Scientist: A lone tryptophan sits in the binding pocket of this target, a eukaryotic peptidylprolyl isomerase, and a 92-residue helical minibinder is modelled against that site.

The target sequence is: MVERETQAEMDRGVTIENRSGGDGKTFPKKGDKVTIHYVGTLLDGTQFDSSRDRNDPFVTEIGVGKVIKGWDEGVPQLSVGERATLVATPDYAYGSRGFPPVIPANSTLKFDVELISIN

The starting binder is: GIERVLEAIRKARREGTNEAARELLRELERFEEEVKREGYSEEVRRKFEELKMAIRTYVEIKLAELDLTLHKRLLVSKAEQVAEEIIEALRQ

Predicted structure:
């Protein structure tokens, strides 16, 4: 089975897949503090980080440039309690430079995220 | 040795302090002298270069007090992963 992104989805820079859960009502606003679990992988399946393995959720302001653009644009589309996979193109992640030694150049990144809470 | 570096990585993640970051850098430097002295494999030396880059970048960000929390998390995770790989490689 081949996982496929449409041309329109690639043009947006981040797509949201495998959505489940969430209250469908409570969404982060720009500047909100969000608490997130994530598992980050390269397209080939290589895991580069997991907050779940450490039981150590990540807290950040969202929508304000403190995280990659794929999160800033993708996480506000999730409601509290929602779990989804964010797929961010390089331009919405670490670009042509990457983030050595963690992220190679021109990497599309997948994040299995769960929006645990807002503020 | 490498196990002391791994302990220091975990302390840096847990405590998030400048002192833990400085201790981590000191342990990395001590291990670097070991790598220079010992005849470790090409695999171990290559992994050590990745470890060194991750730790030095983490320490630089931490001591400069830059608001790069996600970057620091990724670097600490990479450092821990590579330190564990070095330990495994040395057990061969």
């Amino acid at each position: 089975m081949v996982e496929r992104e449409t041309q329109a989805e690639m043009d947006r820079g981040v797509t949201i897949e495998n959505r489940s859960g969430g209250d469908g009502k409570t969404f982060p606003k720009k500047g909100d503090k969000v608490t997130i679990h994530y598992v980050g992988t390269l397209l080939d399946g290589t895991q580069f980080d997991s907050s779940r393995d450490r039981n150590d959720p990540f807290v950040t302001e969202i929508g304000v440039g403190k995280v990659i653009k794929g999160w800033d644009e993708g996480v506000p589309q999730l409601s509290v309690g929602e779990r989804a996979t964010l797929v961010a193109t390089p331009d919405y992640a670490y670009g042509s430079r990457g983030f050595p030694p963690v992220i190679p150049a021109n990497s599309t990144l997948k994040f299995d995220v769960e929006l645990i809470s807002i503020n | 040795g490498i196990e002391r570096v791994l302990e220091a990585i975990r302390k840096a993640r847990r405590e998030g302090t400048n002192e833990a970051a400085r201790e981590l850098l000191r342990e990395l430097e001590r291990f670097e002298e070991e790598v220079k002295r010992e005849g470790y494999s090409e695999e171990v030396r290559r992994k050590f270069e990745e470890l060194k880059m991750a730790i030095r970048t983490y320490v630089e960000i931490k001591l400069a007090e830059l608001d790069l929390t996600l970057h620091k998390r990724l670097l600490v995770s990479k450092a821990e992963q590579v330190a564990e790989e070095i330990i495994e490689a040395l057990r061969q």

How do they meet?

Colleague: The structures, and every verdict on whether an edit helps, harms or maintains binding, come from computation rather than measurement. The tryptophan is target W71, in a pocket that includes Y38, F58, V67 and Y94. Nearby are the target's charged D49, R54, D56 and K66, and a nonpolar loop running from F99 to V102. Binder helix 4 makes most of the contacts, while helix 3 rests against that loop's P100 and P101.

Scientist: What does E50→W do in binder helix 3?

Colleague: The predicted effect is strongly negative. The glutamate only grazes target P101, and with tryptophan the binder has no reliable placement. The large ring may not fit at this edge.

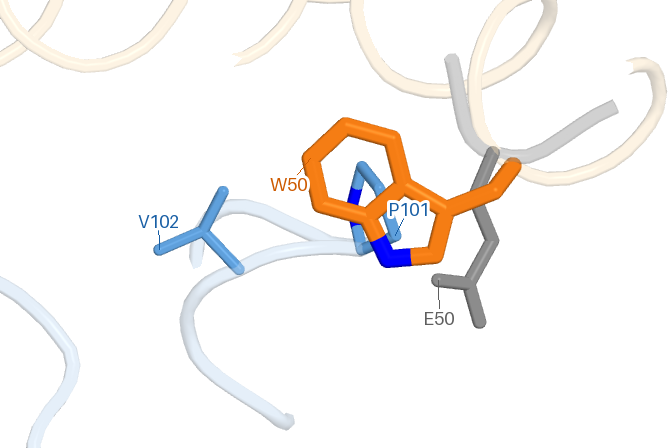
Binder edit E50→W near target P101 and V102, with the old side chain gray, the new one orange and target residues blue. Here and below, any dashes link polar atoms that lie close in one sampled model; only those that persist from model to model count as bonds in the text.

Scientist: And L75→Y, in helix 4?

Colleague: That mutant is a far poorer predicted binder than the start. Leucine lies against target F99, whereas the tyrosine version yields no trustworthy complex. A larger ring with a polar tip may be hard to accommodate there.

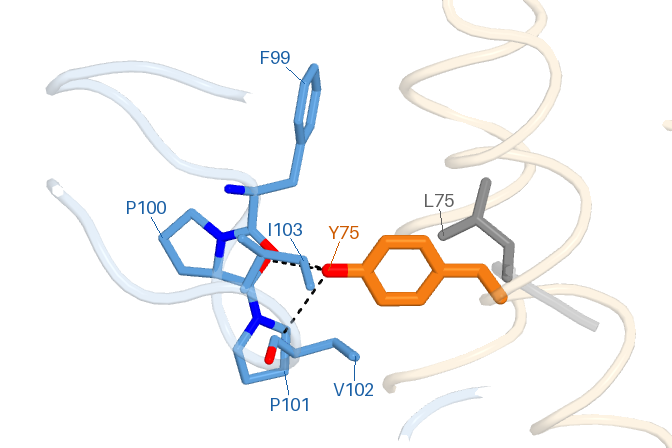
Binder edit L75→Y beside target residues F99 to I103.

Scientist: What about A54→I in helix 3?

Colleague: It underperforms badly in silico. Binder A54 touches target P101, and the mutant cannot be positioned with confidence. I infer that the helix approaches the proline too closely for a bulky side chain.

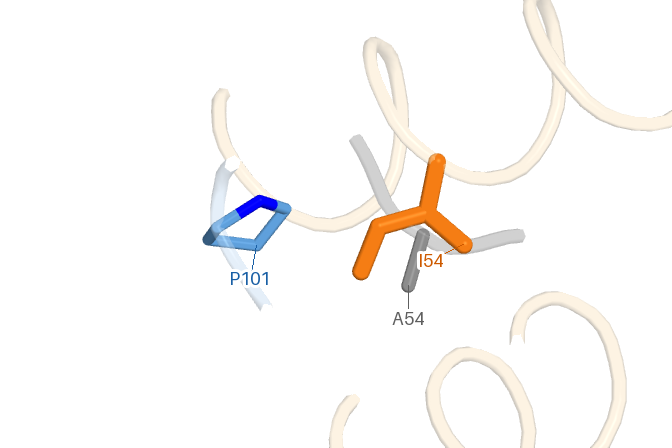
Binder edit A54→I beside target P101.

Scientist: How does L75→E fare?

Colleague: Predicted binding is sharply reduced, so the start remains the running best. Leucine's nonpolar contact with target F99 gives way to an uncertain complex. A carboxylate would probably lose water beside that ring without finding a polar partner.

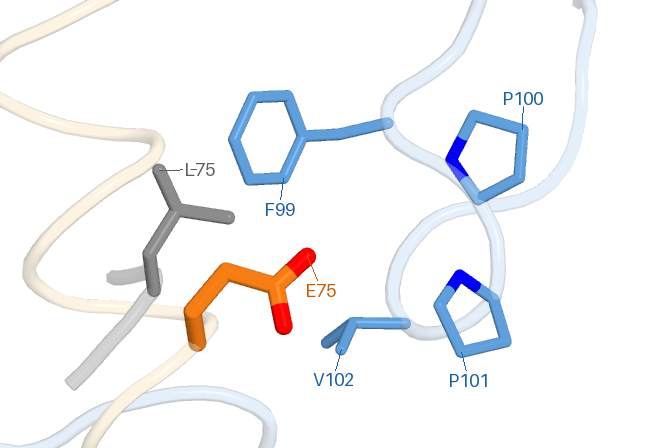
Binder edit L75→E with target F99, P100, P101 and V102.

Scientist: What happens with T69→D, near the beginning of helix 4?

Colleague: It is computed to be highly favorable and becomes the running best. Threonine touches only target F58. Aspartate keeps that contact, hydrogen-bonds to target T60 and settles against target K66, backbone bonding to backbone. Binder L70 also bonds to the K66 backbone and now reaches target I68 and W71. Binder D67 loses its salt bridge to K66, and binder L74 leaves target F99, but the deeper seating appears to outweigh both.

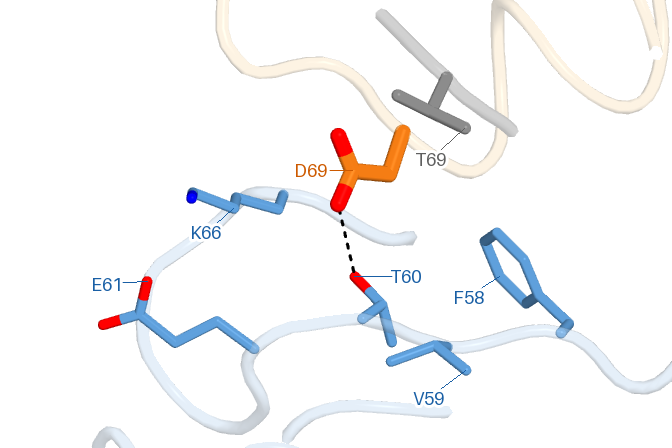
Binder edit T69→D with target F58, T60 and K66.

Scientist: With D69 carried forward, what does L75→I do?

Colleague: Predicted binding is about unchanged, and leucine stays. Both isomers lean on target F99. Binder T57 and I61 also reach that ring, and binder D67 regains its salt bridge, without a net benefit. Position 75 seems to suit a medium-sized aliphatic side chain.

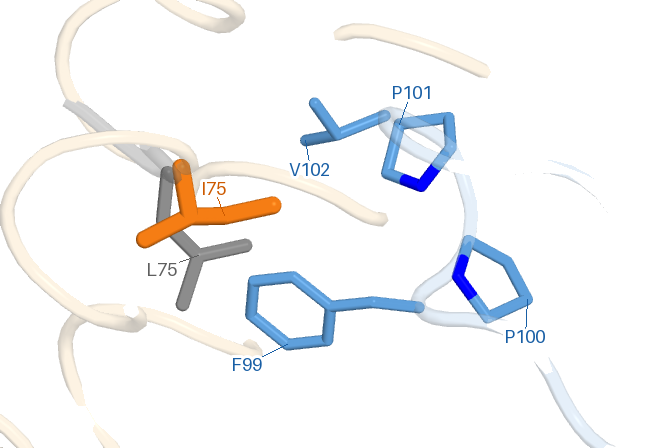
Binder edit L75→I beside the target loop from F99 to V102.

Scientist: And L74→S together with S77→Y?

Colleague: The pair is computed to be very unfavorable. Binder L74 nestles among target F48, D49, Y94 and V102, while binder S77 hydrogen-bonds to target D49 and R54. The mutant has no dependable bound structure. Serine may leave a cavity, or tyrosine may crowd the polar patch, but the two effects cannot be separated.

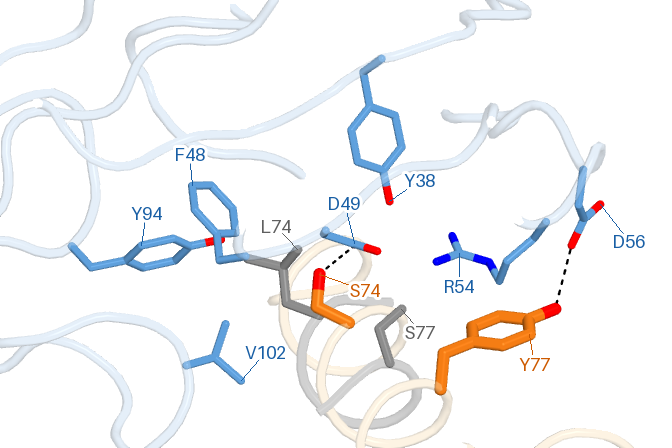
Binder edits L74→S and S77→Y with target F48, D49, R54, Y94 and V102.

Scientist: What does E50→V give?

Colleague: A better predicted binder, so V50 joins D69 in the running best. By now the glutamate rests on target P101, and valine does too, so the contacts alone don't explain the gain. A compact nonpolar group plausibly suits the proline ring better than either a charge or a bulky tryptophan.

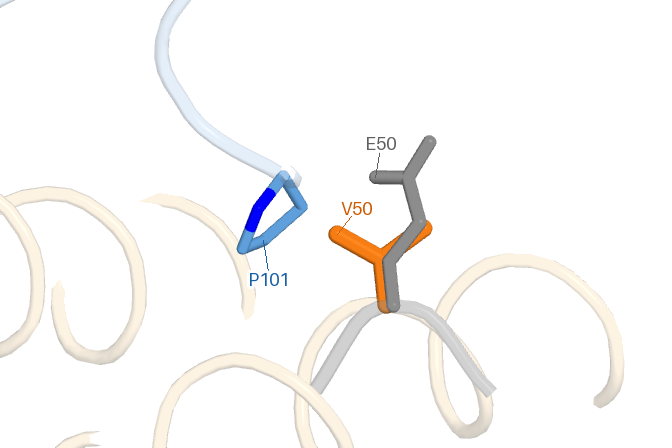
Binder edit E50→V next to target P101.

Scientist: How about R73→K in helix 4?

Colleague: The predicted effect is large and negative. Arginine hydrogen-bonds to target Y38 and the backbone of target D56, forms a salt bridge with D56, and lies against Y38 and F58. Lysine keeps the salt bridge and the F58 contact, but loses both hydrogen bonds and sits near the positive target R54. Binder D69 loses its hydrogen bonds too. Charge alone seems unable to replace arginine's flat head with its several donors.

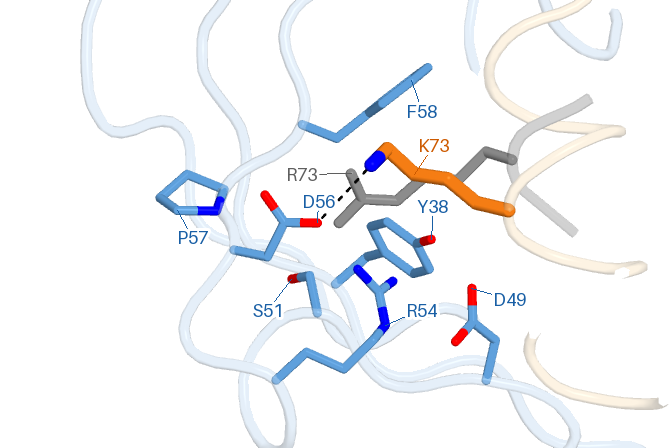
Binder edit R73→K with target Y38, R54, D56 and F58.

Scientist: What about N18→P in helix 2, with D67→E in the loop before helix 4?

Colleague: That mutant underperforms by a wide margin in silico. Binder N18 has no lasting target contact, binder D67 touches target K66, and the mutant's placement is uncertain. Proline could disturb helix 2, though this pair alone cannot assign the blame.

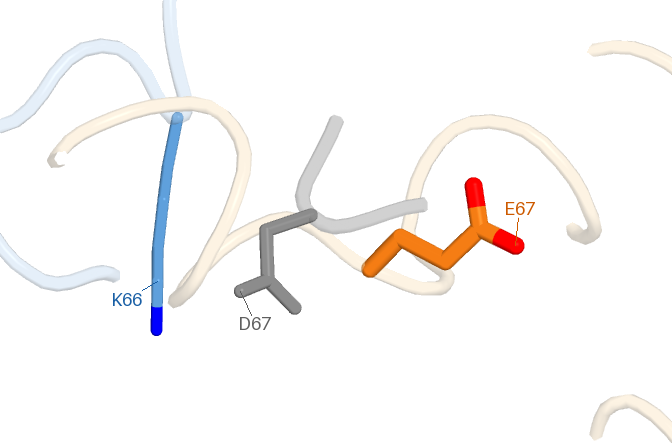
Binder edit D67→E near target K66, with the mutant laid onto the earlier design's pose.

Scientist: And K78→M, further along helix 4?

Colleague: Predicted binding is greatly reduced. Lysine touches target P101 and V102, and methionine only V102. That small difference hardly explains the drop. The lost charge may matter, although no salt bridge to the target is involved.

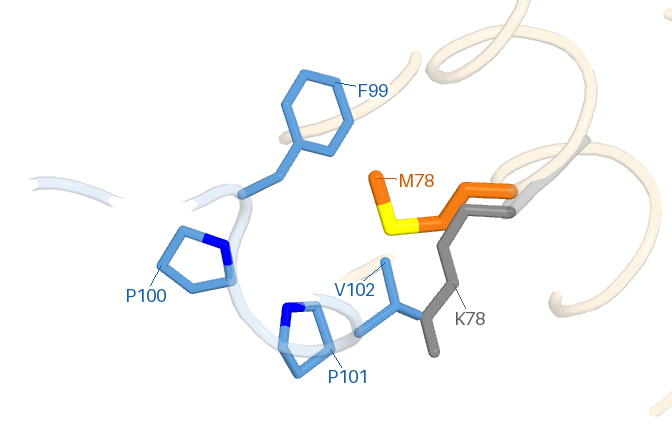
Binder edit K78→M beside target residues F99 to V102.

Scientist: What comes of H71→D with S77→N?

Colleague: The mutant outperforms the running best in silico, and both edits are kept. Binder D71 preserves histidine's contacts with target Y94 and F99 and adds a hydrogen bond to Y94. Binder N77 retains serine's hydrogen bond to target D49, leans on target R54 and bonds to it through the binder backbone, while binder R13 stops touching R54. Either new hydrogen bond could contribute, so neither edit gets sole credit.

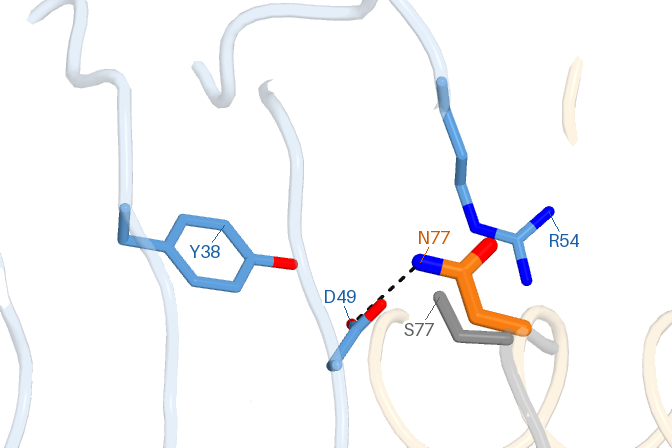
Binder edit S77→N with target Y38, D49 and R54.

Scientist: From there, what do L70→F and N77→A do?

Colleague: The predicted effect is roughly neutral, and neither is adopted. Phenylalanine keeps target F58 and W71 but trades V67, I68 and the K66 backbone bond for Y38 and F111. Alanine merely touches target D49, giving up asparagine's hydrogen bonds, and binder D69 loses its own as well. New aromatic packing might offset those losses, or each edit might matter little.

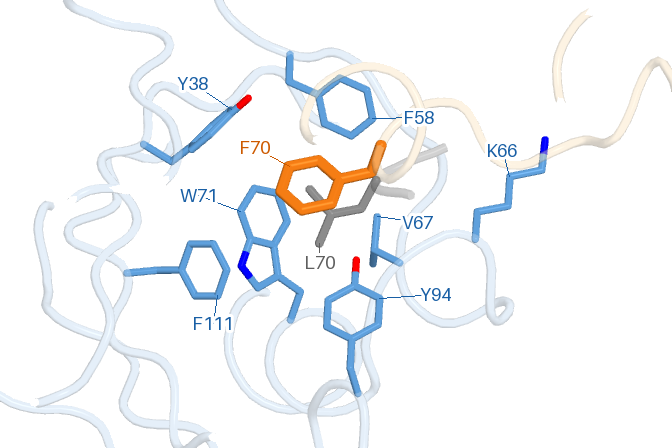
Binder edit L70→F among target Y38, F58, V67, W71 and F111.

Scientist: What about D67→E alone?

Colleague: Predicted binding is essentially unchanged, so D67 stays. Glutamate still touches target K66 and adds a salt bridge, which may be worth little if exposed to water. This points toward N18→P as the trouble in the earlier pair, although the binder has changed since then.

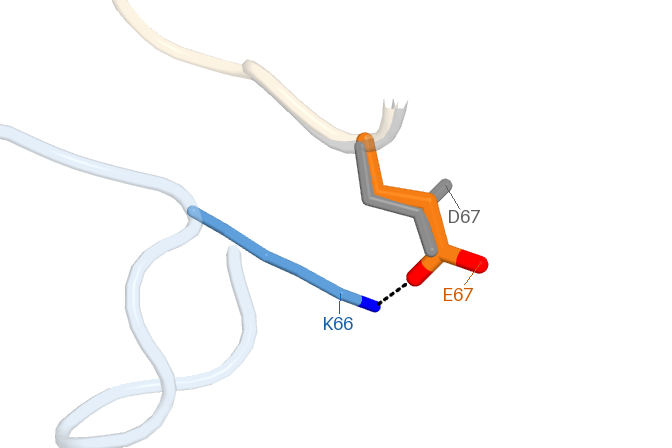
Binder edit D67→E beside target K66.

Scientist: How does D71→V fare?

Colleague: It makes a much poorer predicted binder. Valine still meets target Y94 and F99 but cannot hydrogen-bond to the tyrosine, and binder D69 loses hold of target T60. New contacts elsewhere, including binder L68 on F99, do not compensate. That suggests the bond to Y94 is valuable.

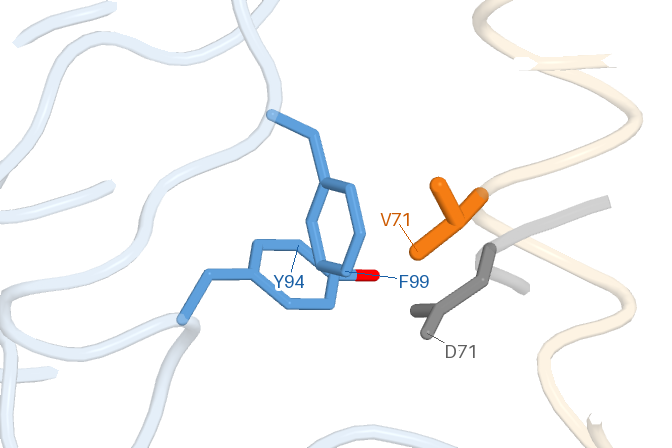
Binder edit D71→V with target Y94 and F99.

Scientist: And A54→L combined with R73→H?

Colleague: They are computed to be strongly unfavorable. Leucine still touches target P101, but binder V50 no longer does. Histidine stays against target Y38 and F58 while losing arginine's hydrogen bonds and its salt bridge to target D56. Binder L74 also slips off target V102. Earlier single edits suggest both positions are sensitive, so either could be responsible.

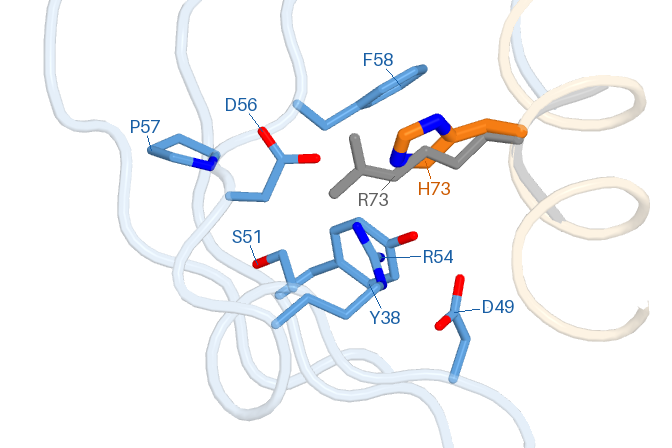
Binder edit R73→H with target Y38, R54, D56 and F58.

Scientist: What does R13→K do in helix 1?

Colleague: It performs about equally in silico, and R13 is retained. Either side chain puts a positive charge near target R54. Lysine adds a salt bridge to target D56, and binder E80 comes against R54, with no evident gain.

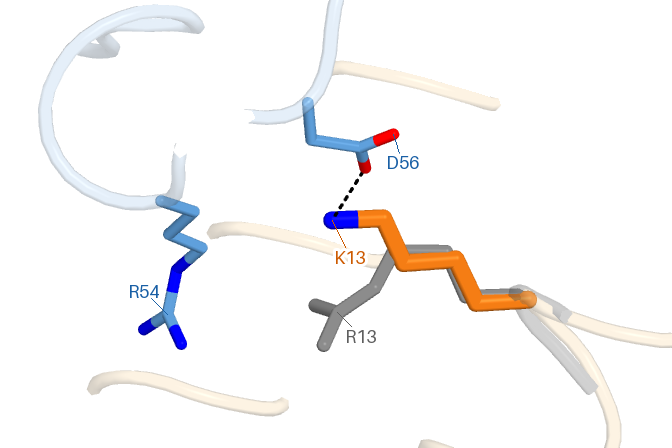
Binder edit R13→K near target R54 and D56.

Scientist: And E80→I in helix 4?

Colleague: The computed effect is close to neutral, so E80 stays. Its salt bridge to target R54 gives way to a glancing touch from isoleucine, and binder N77 loses its backbone bond to R54. Those interactions appear dispensable.

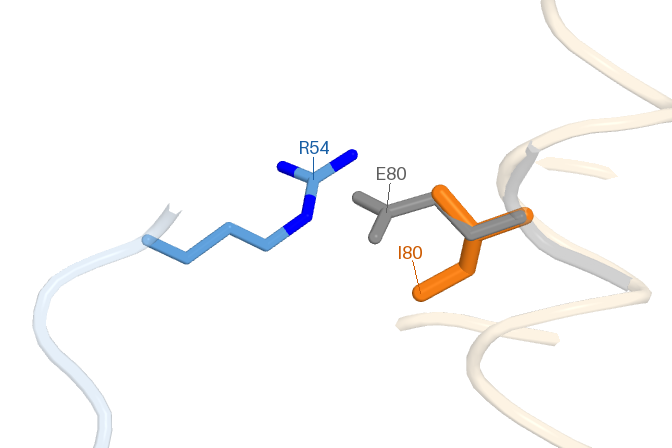
Binder edit E80→I beside target R54.

Scientist: What happens when D71→V and K78→M come together?

Colleague: Predicted binding is steeply reduced, as with each alone. Valine again lacks the hydrogen bond to target Y94, and binder L70 loses target V67 and its backbone bond to target K66. Methionine here touches both target P101 and V102, where lysine now touches only V102, so a missing P101 contact is unlikely to explain methionine's earlier result.

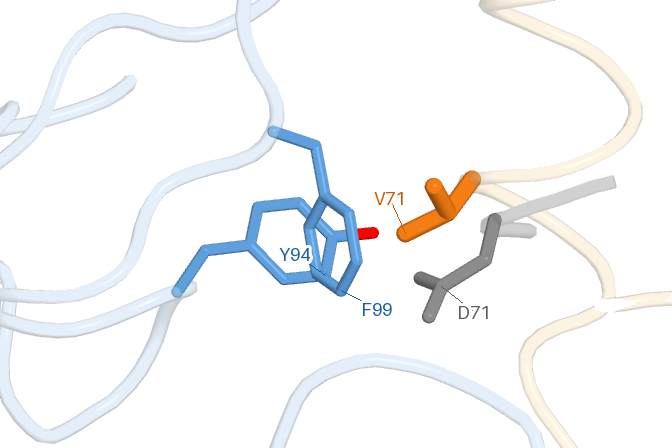
Binder edit D71→V in the double mutant, with target Y94 and F99.

Scientist: Which design is best overall?

Colleague: The one carrying E50→V, T69→D, H71→D and S77→N. It is a far better predicted binder than the start, with a confidently modelled interface.

Its sequence is: GIERVLEAIRKARREGTNEAARELLRELERFEEEVKREGYSEEVRRKFEVLKMAIRTYVEIKLAELDLDLDKRLLVNKAEQVAEEIIEALRQ

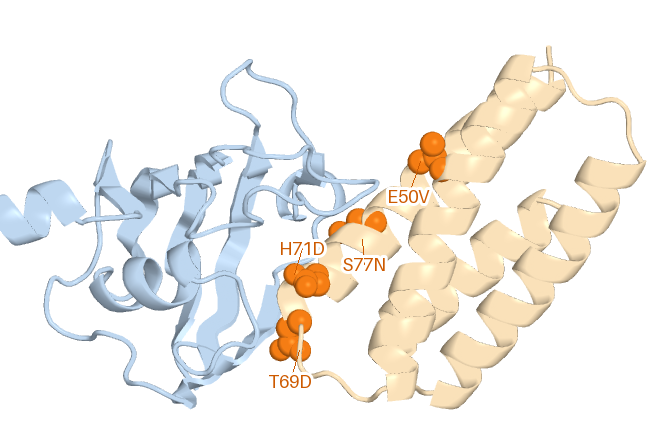
The final complex, with the target pale blue, the binder pale orange and side chains that differ from the start as orange spheres.

Scientist: So what does this target want from a binder?

Colleague: The predictions favor a helix that sets nonpolar side chains into the pocket and surrounds them with well-placed hydrogen bonds. Binder L70 reaches target W71, and binder L74 fits among target F48, Y94 and V102. Around them, the preferred binder residues are aspartate at 69 for target T60, aspartate at 71 for target Y94, and arginine at 73 for target Y38 and D56. A modest side chain such as asparagine at 77 suits target D49.

Facing the target loop from F99 to V102, the predictions favor valine at binder position 50, alanine at 54, leucine or isoleucine at 75, and lysine at 78. They argue against great bulk at 50, enlarging 54, tyrosine or glutamate at 75, valine at 71, methionine at 78, and shorter substitutes for arginine at 73. Peripheral salt bridges from binder positions 13, 67 and 80 make little predicted difference.